Side-chain changes in a minibinder against Cse60

The target was the sporulation protein Cse60 from Bacillales.

Target sequence: MHRANKVVIIEGIDADMLEQEVNKYLSKNRNLEVVDIKYVVYDADVSPEFIEDVGKDKEVRYSAMLIIGEEV

Starting binder sequence: QERIYRLSRKSLEELLENRDDEAKIAKILAQLEIEEDDDDEDDDDGDYLTVTMPNFSPKMFAAHLRLLYEVFNEYFPQ

Folding the sequences together gives this model.
């Protein structure tokens, strides 16, 4: 527990894509000890050239903060 | 594209003070970025979080600052 000194942030366009990216990361790194996963949702800017298509200048982004423990 | 940052409590506090200034955040983070195979790290006093970000942006980082500070304090209480 007090060995958690590494954090990995993974982002997805929506919850389904975020879950897929997290699972892919964990499959690729099977030896990692994941102590906790924290989810973050925030507003991100839409590129100016796409604002008219999206209809707004911000859209919601999803991320997962993986707390990685390290054993000696 | 993956970037790795080493964050101390002091660094997180400085970043939080400037969370509304993306240019300052980017400047501070540039001083905290480390390379994967850097062997020249000195031993130092203090706790660090090593944070890995696949697609860096100052806005993305700013959105995570408060949570990073909370995680830091949860695992490294003072």
């Amino acid at each position: 527990m007090h060995r958690a000194n590494k954090v990995v942030i993974i982002e997805g366009i929506d919850a389904d894509m975020l879950e897929q990216e997290v699972n892919k990361y964990l499959s690729k790194n099977r030896n990692l000890e994941v102590v906790d996963i924290k989810y973050v949702v925030y507003d991100a800017d839409v590129s100016p050239e796409f604002i008219e298509d999206v209809g707004k200048d911000k859209e919601v982004r999803y991320s997962a903060m993986l707390i990685i423990g390290e054993e000696v | 594209q993956e970037r790795i940052y080493r964050l101390s409590r002091k660094s997180l506090e400085e970043l939080l003070e400037n969370r509304d200034d993306e240019a300052k955040i980017a400047k501070i983070l540039a001083q905290l970025e480390i390379e994967e195979d850097d062997d020249d790290e000195d031993d130092d006093d203090g706790d660090y979080l090593t944070v890995t970000m696949p697609n860096f942006s100052p806005k993305m980082f700013a959105a995570h600052l408060r949570l990073l500070y909370e995680v830091f304090n949860e695992y490294f209480p003072q």

All structures were computed, and each outcome reflects how a prediction model scored the variant's interface, with nothing measured.

The first mutant, Y48R, left predicted binding essentially unchanged. Tyr48, in a binder loop, only grazed the target's Asn5, and arginine did the same. With so little contact, exchanging a ring for a positive charge seemed to matter little, and the starting design remained the baseline.

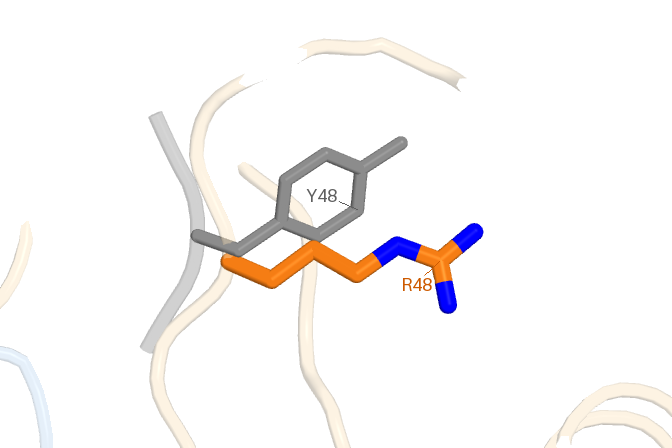
Y48R, with no target residue near enough to draw; close-ups show the old side chain in gray, the new one in orange and target residues in blue. The close-ups each come from a single predicted structure, whose polar contacts are dashed; a bond that most other predictions lack is treated as absent in the text.

H64N was predicted to improve binding. In the binder's third helix, His64 had packed against the target's Ile9, Val40, Tyr42 and Met65 while hydrogen bonding to Ser63. Asparagine kept all of these except Tyr42. Elsewhere, the binder's Pro54 settled onto target Val8, Ile10 and Tyr25, its Thr52 left Val8, and its Lys59 no longer lay near the like-charged target Lys58. A smaller side chain that could still hydrogen bond may have let the binder seat more comfortably. This mutant became the baseline.

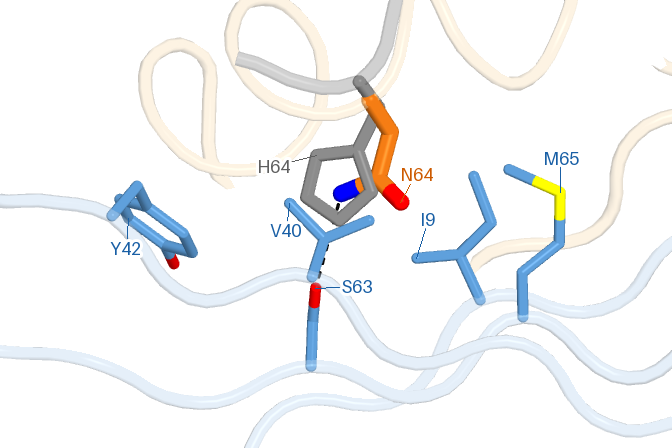
H64N among target residues Ile9, Val40, Tyr42, Ser63 and Met65.

The double mutant L49W+K59I ranked worse. On the binder's second strand, tryptophan kept the contacts of Leu49 with target Asn5 and Val7, reached Ala4 and Ile67, and hydrogen bonded to the Ala4 backbone. Isoleucine at helix position 59 lay against target Tyr42, as lysine had. However, the binder's Pro54, Leu68 and Phe76 lost their respective contacts with target Ile10, Ile9 and Asn5. The bulky ring may have gained its contacts at their expense, although the two changes could not be judged separately.

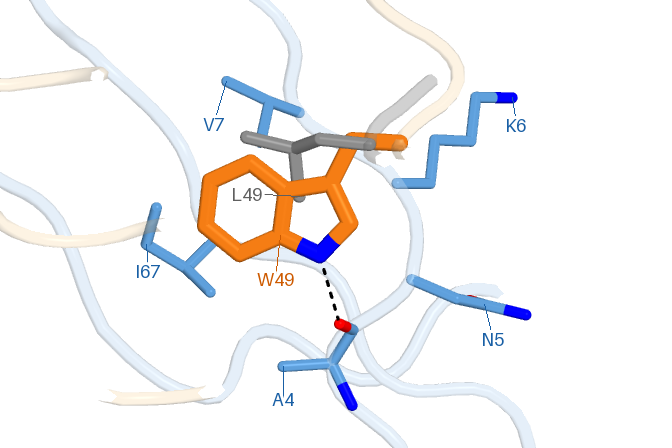
L49W beside target Ala4, Asn5, Val7 and Ile67.

L7F+D42A gave a better predicted binder. Neither position 7, in the binder's first strand, nor position 42, in a loop, touched the target steadily before or after. Elsewhere, the binder's Asn55 packed against target Glu11 and hydrogen bonded to its backbone, Val51 gained contact with target Val7, and Leu68 lost target Ile9. Any benefit was presumably indirect and could not be assigned to either change. Both were carried into the baseline.

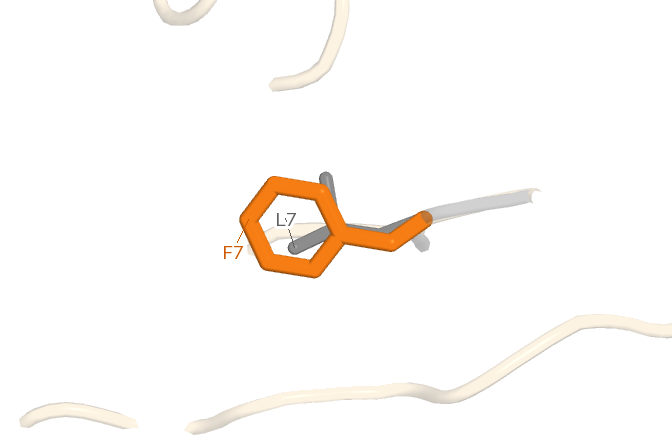
L7F, with no target residue close enough to be shown.

Predicted binding was greatly reduced by S57A+N64L. The binder's loop residue Ser57 had hydrogen bonded to target Glu11, and Asn64 to target Ser63, and neither replacement could supply such a side-chain bond. Leu64 still packed on target Ile9 and Val40 but traded Met65 for Tyr42. The binder's Pro54 shifted from target Val8, Ile10 and Tyr25 onto Ile9, and new contacts, including a salt bridge from binder Asp47 to target Arg3, did not compensate. The loss of polar anchors was a likely cause, though their separate contributions were unknown.

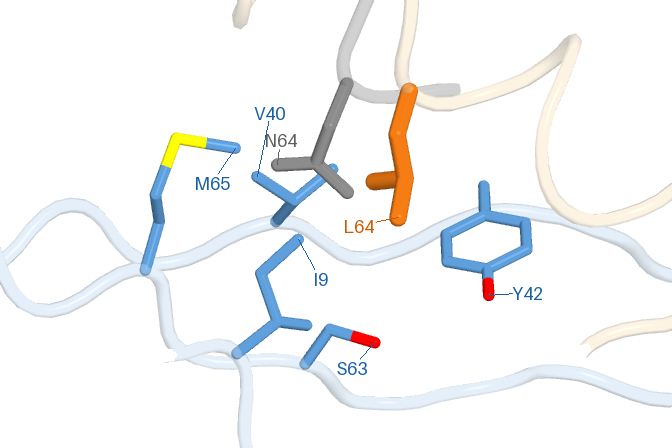
N64L with target Ile9, Val40, Tyr42, Ser63 and Met65.

T50R ranked about level with the baseline and was not kept. Thr50, on the binder's second strand, paired with target Asn5 and Val7 through backbone hydrogen bonds, which arginine preserved. Such bonds do not involve the side chain, which probably explained the tolerance. The binder's Asn55 stopped packing on target Glu11 at no evident cost.

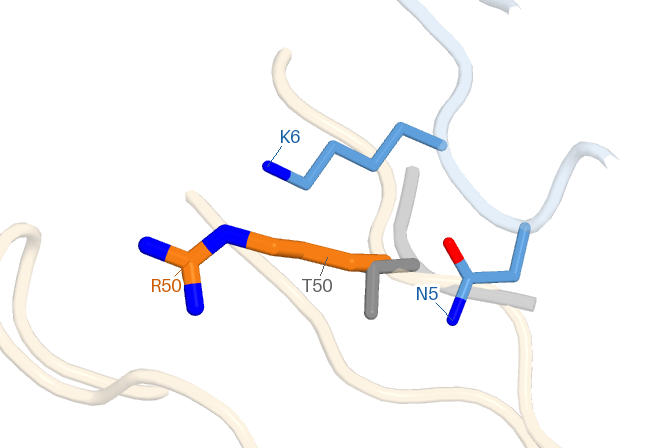
T50R next to target Asn5 and Lys6.

The neighboring change V51E was far inferior by the score. The binder's Val51 packed on target Val7 and Ile9, and glutamate lay against the same pair. Side chains alternate between the faces of a strand, so unlike position 50, this one pointed at a hydrophobic surface, where a carboxylate would shed water without finding a partner. That cost probably accounted for much of the decline. The binder's Pro54 also lost target Ile10, and Asn55 lost its hold on target Glu11.

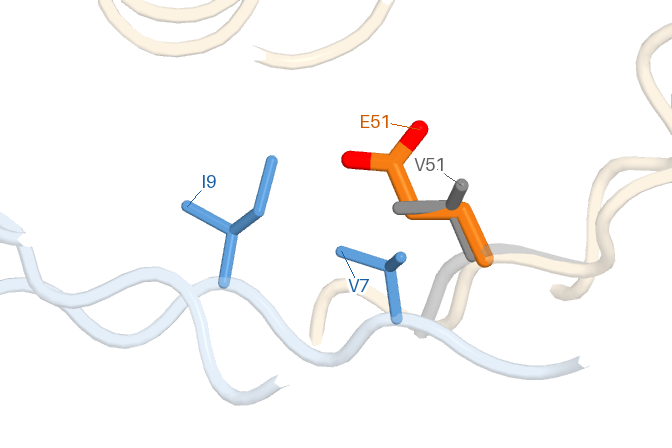
V51E against target Val7 and Ile9.

With K59Q+Y75Q, predicted binding was improved. Both positions lay in the binder's third helix, toward opposite ends. Lys59 had packed on target Tyr42 and Ala44, whereas glutamine packed on Ala44 and Asp45 and hydrogen bonded to the Asp45 backbone. Gln75 gave up the tyrosine's contact with target Ile67 but stayed on Ala4 and hydrogen bonded to its backbone. The binder's Met60 also gained a backbone hydrogen bond to target Tyr42, while Asn55 and Ser57 released target Glu11. The two amides may have helped fasten the helix at its ends, though neither was tested alone. The pair joined the baseline.

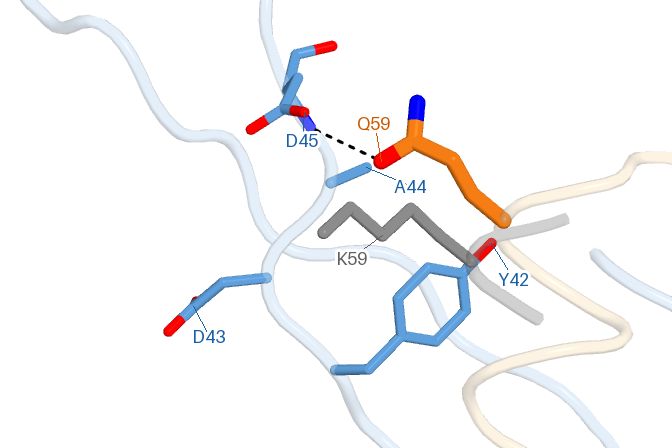
K59Q near target Tyr42, Asp43, Ala44 and Asp45.

T52I made no appreciable difference to predicted binding. Isoleucine preserved this binder strand position's backbone hydrogen bonds to target Val7 and Ile9 and added packing on Lys6 and Val8, while the binder's Val51 lost target Val7. Threonine and isoleucine are both branched at the beta carbon and suit strands, and the extra packing apparently brought no net gain. Thr52 was retained.

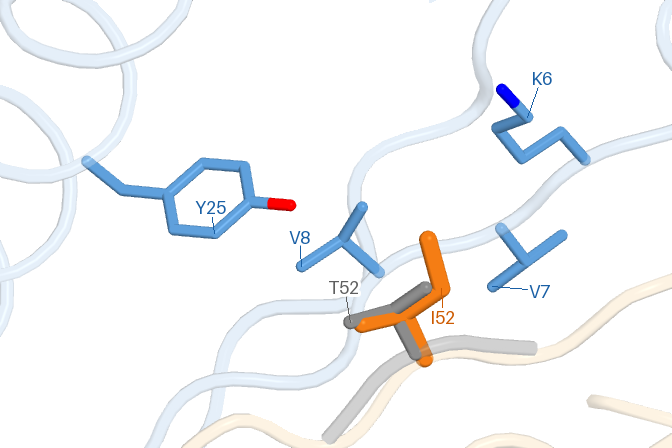
T52I with target Lys6, Val7, Val8 and Tyr25.

Predicted binding was also about unchanged by E74D, which was set aside. Glu74, in the binder's third helix, had formed a salt bridge with target Lys38 in the starting design but scarcely reached it in the baseline. The shorter aspartate made no steady contact, so there had probably been little left to lose.

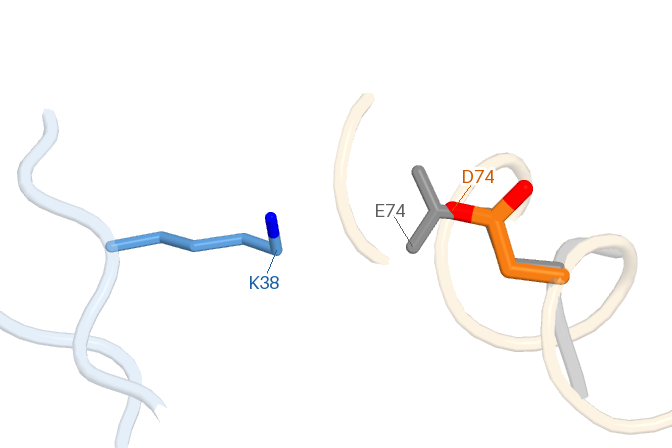
E74D and the target's Lys38.

L67F was predicted to impair binding. Leu67, midway along the same binder helix, packed on target Lys38 and Met65. Phenylalanine kept Met65 but exchanged Lys38 for Val40, and the binder's Leu68 picked up target Ile9. Both side chains are hydrophobic, so shape was the likelier problem, with a flat, rigid ring fitting less well than leucine.

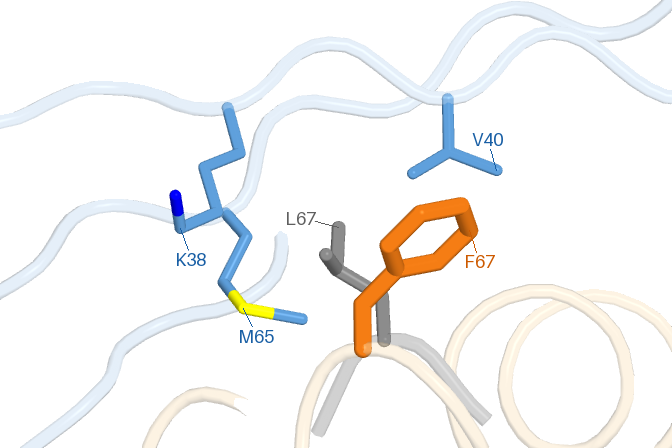
L67F beside target Lys38, Val40 and Met65.

L68P ranked much worse. The binder's Leu68 had rested on target Val7 and Met65, but with proline the model could not place the binder reliably, so no new contacts could be described. Proline lacks the amide hydrogen needed within a helix, and it probably distorted this one as well as removing the leucine's packing.

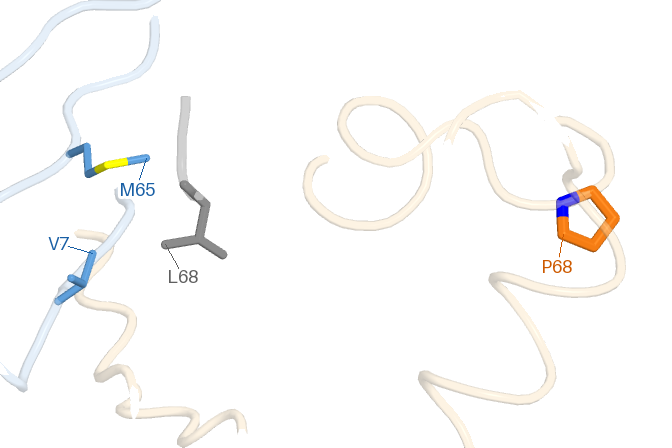
L68P laid onto the baseline's pose, with target Val7 and Met65.

M60I+L67I was a poorer predicted binder. The binder's Met60 had packed on target Ile9, Glu11, Tyr42 and Ser63. Ile60 lost both the packing and the backbone hydrogen bond with Tyr42, while Ile67 in the binder kept target Met65 but lost Lys38. Between them, Asn64 lost target Val40. Two beta-branched residues, which suit helices less well, may have loosened this face, but their effects could not be separated.

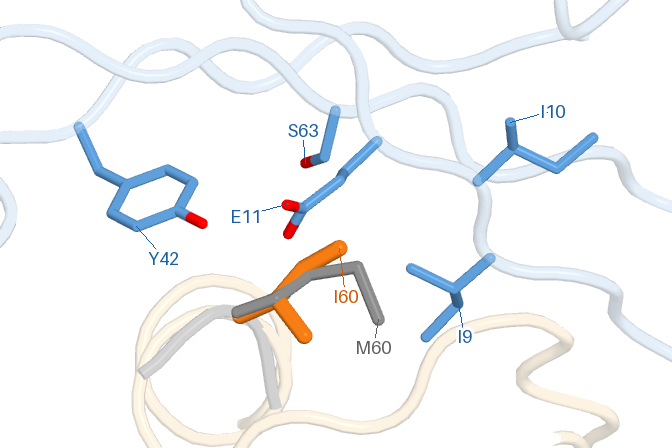
M60I among target Ile9, Glu11, Tyr42 and Ser63.

The single change M60L scored about the same as the baseline, which kept its methionine. Leucine still packed on target Ile9, Glu11 and Tyr42, though it lost Ser63 and the backbone bond to Tyr42, and the binder's Leu68 moved from target Val7 to Ile9. A helix-friendly aliphatic residue of similar size appeared sufficient, and the backbone bond did not seem essential.

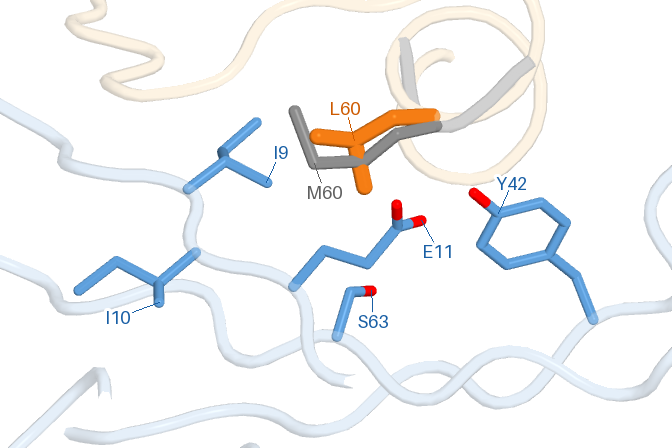
M60L among target Ile9, Glu11, Tyr42 and Ser63.

E41D+L67F reduced predicted binding. Binder loop position 41 made no steady target contact with either acid. Phe67 again exchanged target Lys38 for Val40 while keeping Met65. Since L67F alone had produced the same contacts and a decline, the ring was the probable cause.

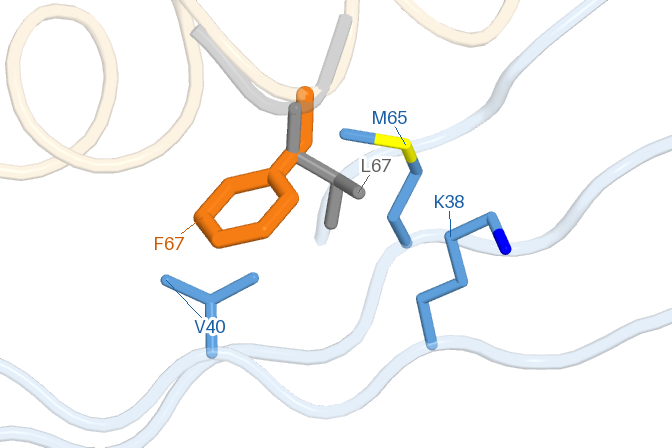
L67F with target Lys38, Val40 and Met65.

T52I+F76M was neither superior nor inferior by the score, and the baseline stood. The binder's Ile52 again added packing on target Lys6 and Val8, and Val51 again lost target Val7. Near the binder's C terminus, Met76 kept the phenylalanine's contact with target Arg3 and added Asn5. A salt bridge also formed between binder Asp47 and target Arg3. Extra contacts along this margin seemed to count for little.

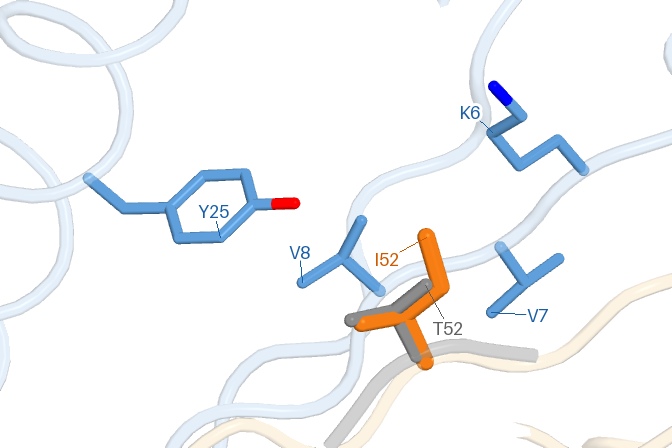
T52I alongside target Lys6, Val7, Val8 and Tyr25.

M60F+V71I ranked below the baseline. Phe60 traded target Glu11 for Met65, and Ile71, further along the binder helix, added Met65 to the valine's contacts with target Lys38 and Ile67. The binder's Ser57 gained hydrogen bonds to target Glu11 and Tyr42, but Val51, Pro54 and Asn64 each lost a hydrophobic contact, and binder Glu22 approached the like-charged target Asp45. Two larger side chains converging on Met65 may have crowded the interface, although either could have been responsible.

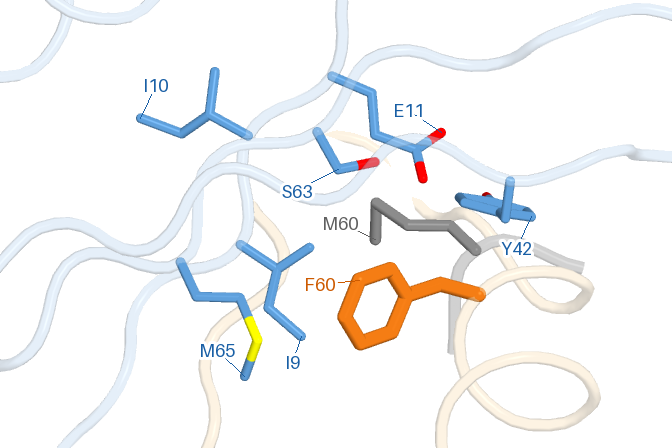
M60F with target Ile9, Glu11, Tyr42, Ser63 and Met65.

M60I+E74K was predicted to weaken binding. This time the binder's Ile60 kept all the methionine's contacts, and Lys74 made no steady contact where glutamate had brushed target Lys38. The contacts did not explain the result. Beta branching at position 60 and a positive charge in the vicinity of Lys38 were both possible causes.

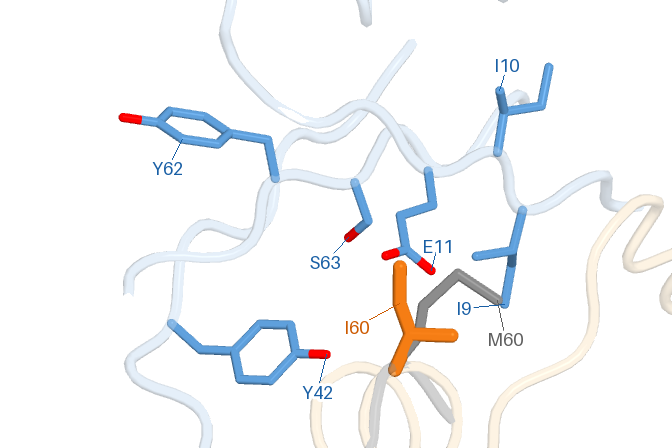
M60I near target Ile9, Glu11, Tyr42 and Ser63.

M60A+Q75Y was inferior by the score. The binder's Ala60 held on to target Tyr42 but was too short to reach Ile9, Glu11 or Ser63. Restoring Tyr75 recovered packing on target Ile67 and removed the hydrogen bond to the Ala4 backbone. Either loss could have contributed, and new contacts from binder Ser57 to target Glu11 and from binder Phe76 to target Asn5 did not offset them.

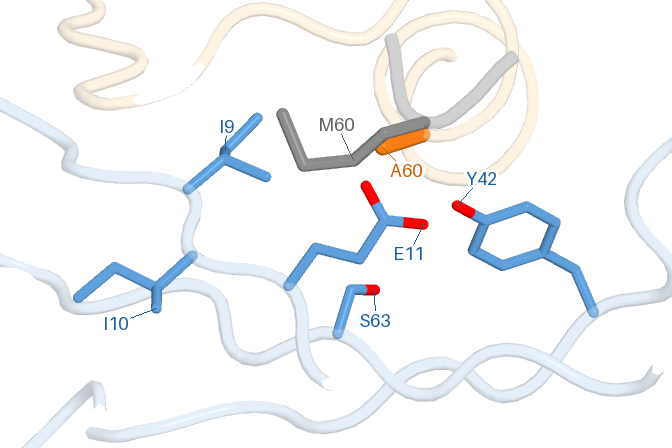
M60A with target Ile9, Glu11, Tyr42 and Ser63.

The best design was therefore the baseline carrying L7F+D42A+K59Q+H64N+Y75Q. It ranked far better than the starting design, and its interface was predicted with confidence.

Final binder sequence: QERIYRFSRKSLEELLENRDDEAKIAKILAQLEIEEDDDDEADDDGDYLTVTMPNFSPQMFAANLRLLYEVFNEQFPQ

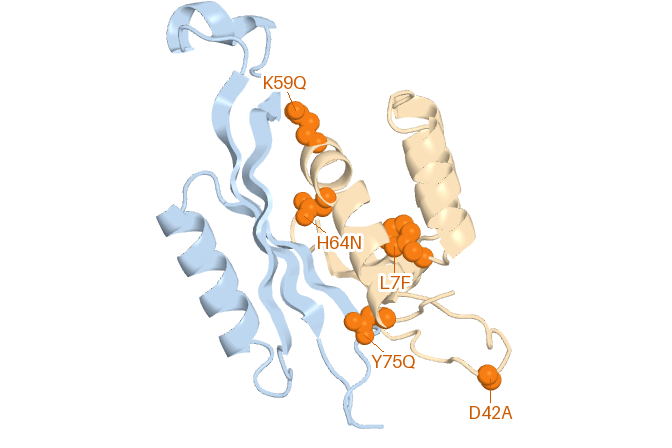
The final complex, with the target in pale blue, the binder in pale orange and the side chains that differ from the start as orange spheres.

The predictions favored a binder that paired one strand with target residues Asn5 to Ile9 and laid a helix across the adjoining sheet. On the binder strand, positions 50 and 52 supplied backbone hydrogen bonds and tolerated the new side chains tried. Position 51 favored a hydrophobic residue against target Val7 and Ile9, flanked by Leu49 and Met53, and Pro54 covered target Val8, Ile10 and Tyr25.

On the helix, the preferred residues were methionine or leucine at 60, over target Ile9 and Tyr42, and a small polar asparagine at 64, bonded to target Ser63. Leu67, Leu68 and Val71 covered the target surface formed by Val7, Lys38, Met65 and Ile67. Glutamines at 59 and 75, favored as a pair, reached the target backbone at Asp45 and Ala4.

The predictions argued most strongly against a negative charge at binder position 51, proline within the helix, and removing the polar groups at 57 and 64 together. They also disfavored an aromatic ring at 67 and, less certainly because other changes came with them, tryptophan at 49 and beta-branched, aromatic or very small residues at 60. Additional contacts did not by themselves improve predicted binding.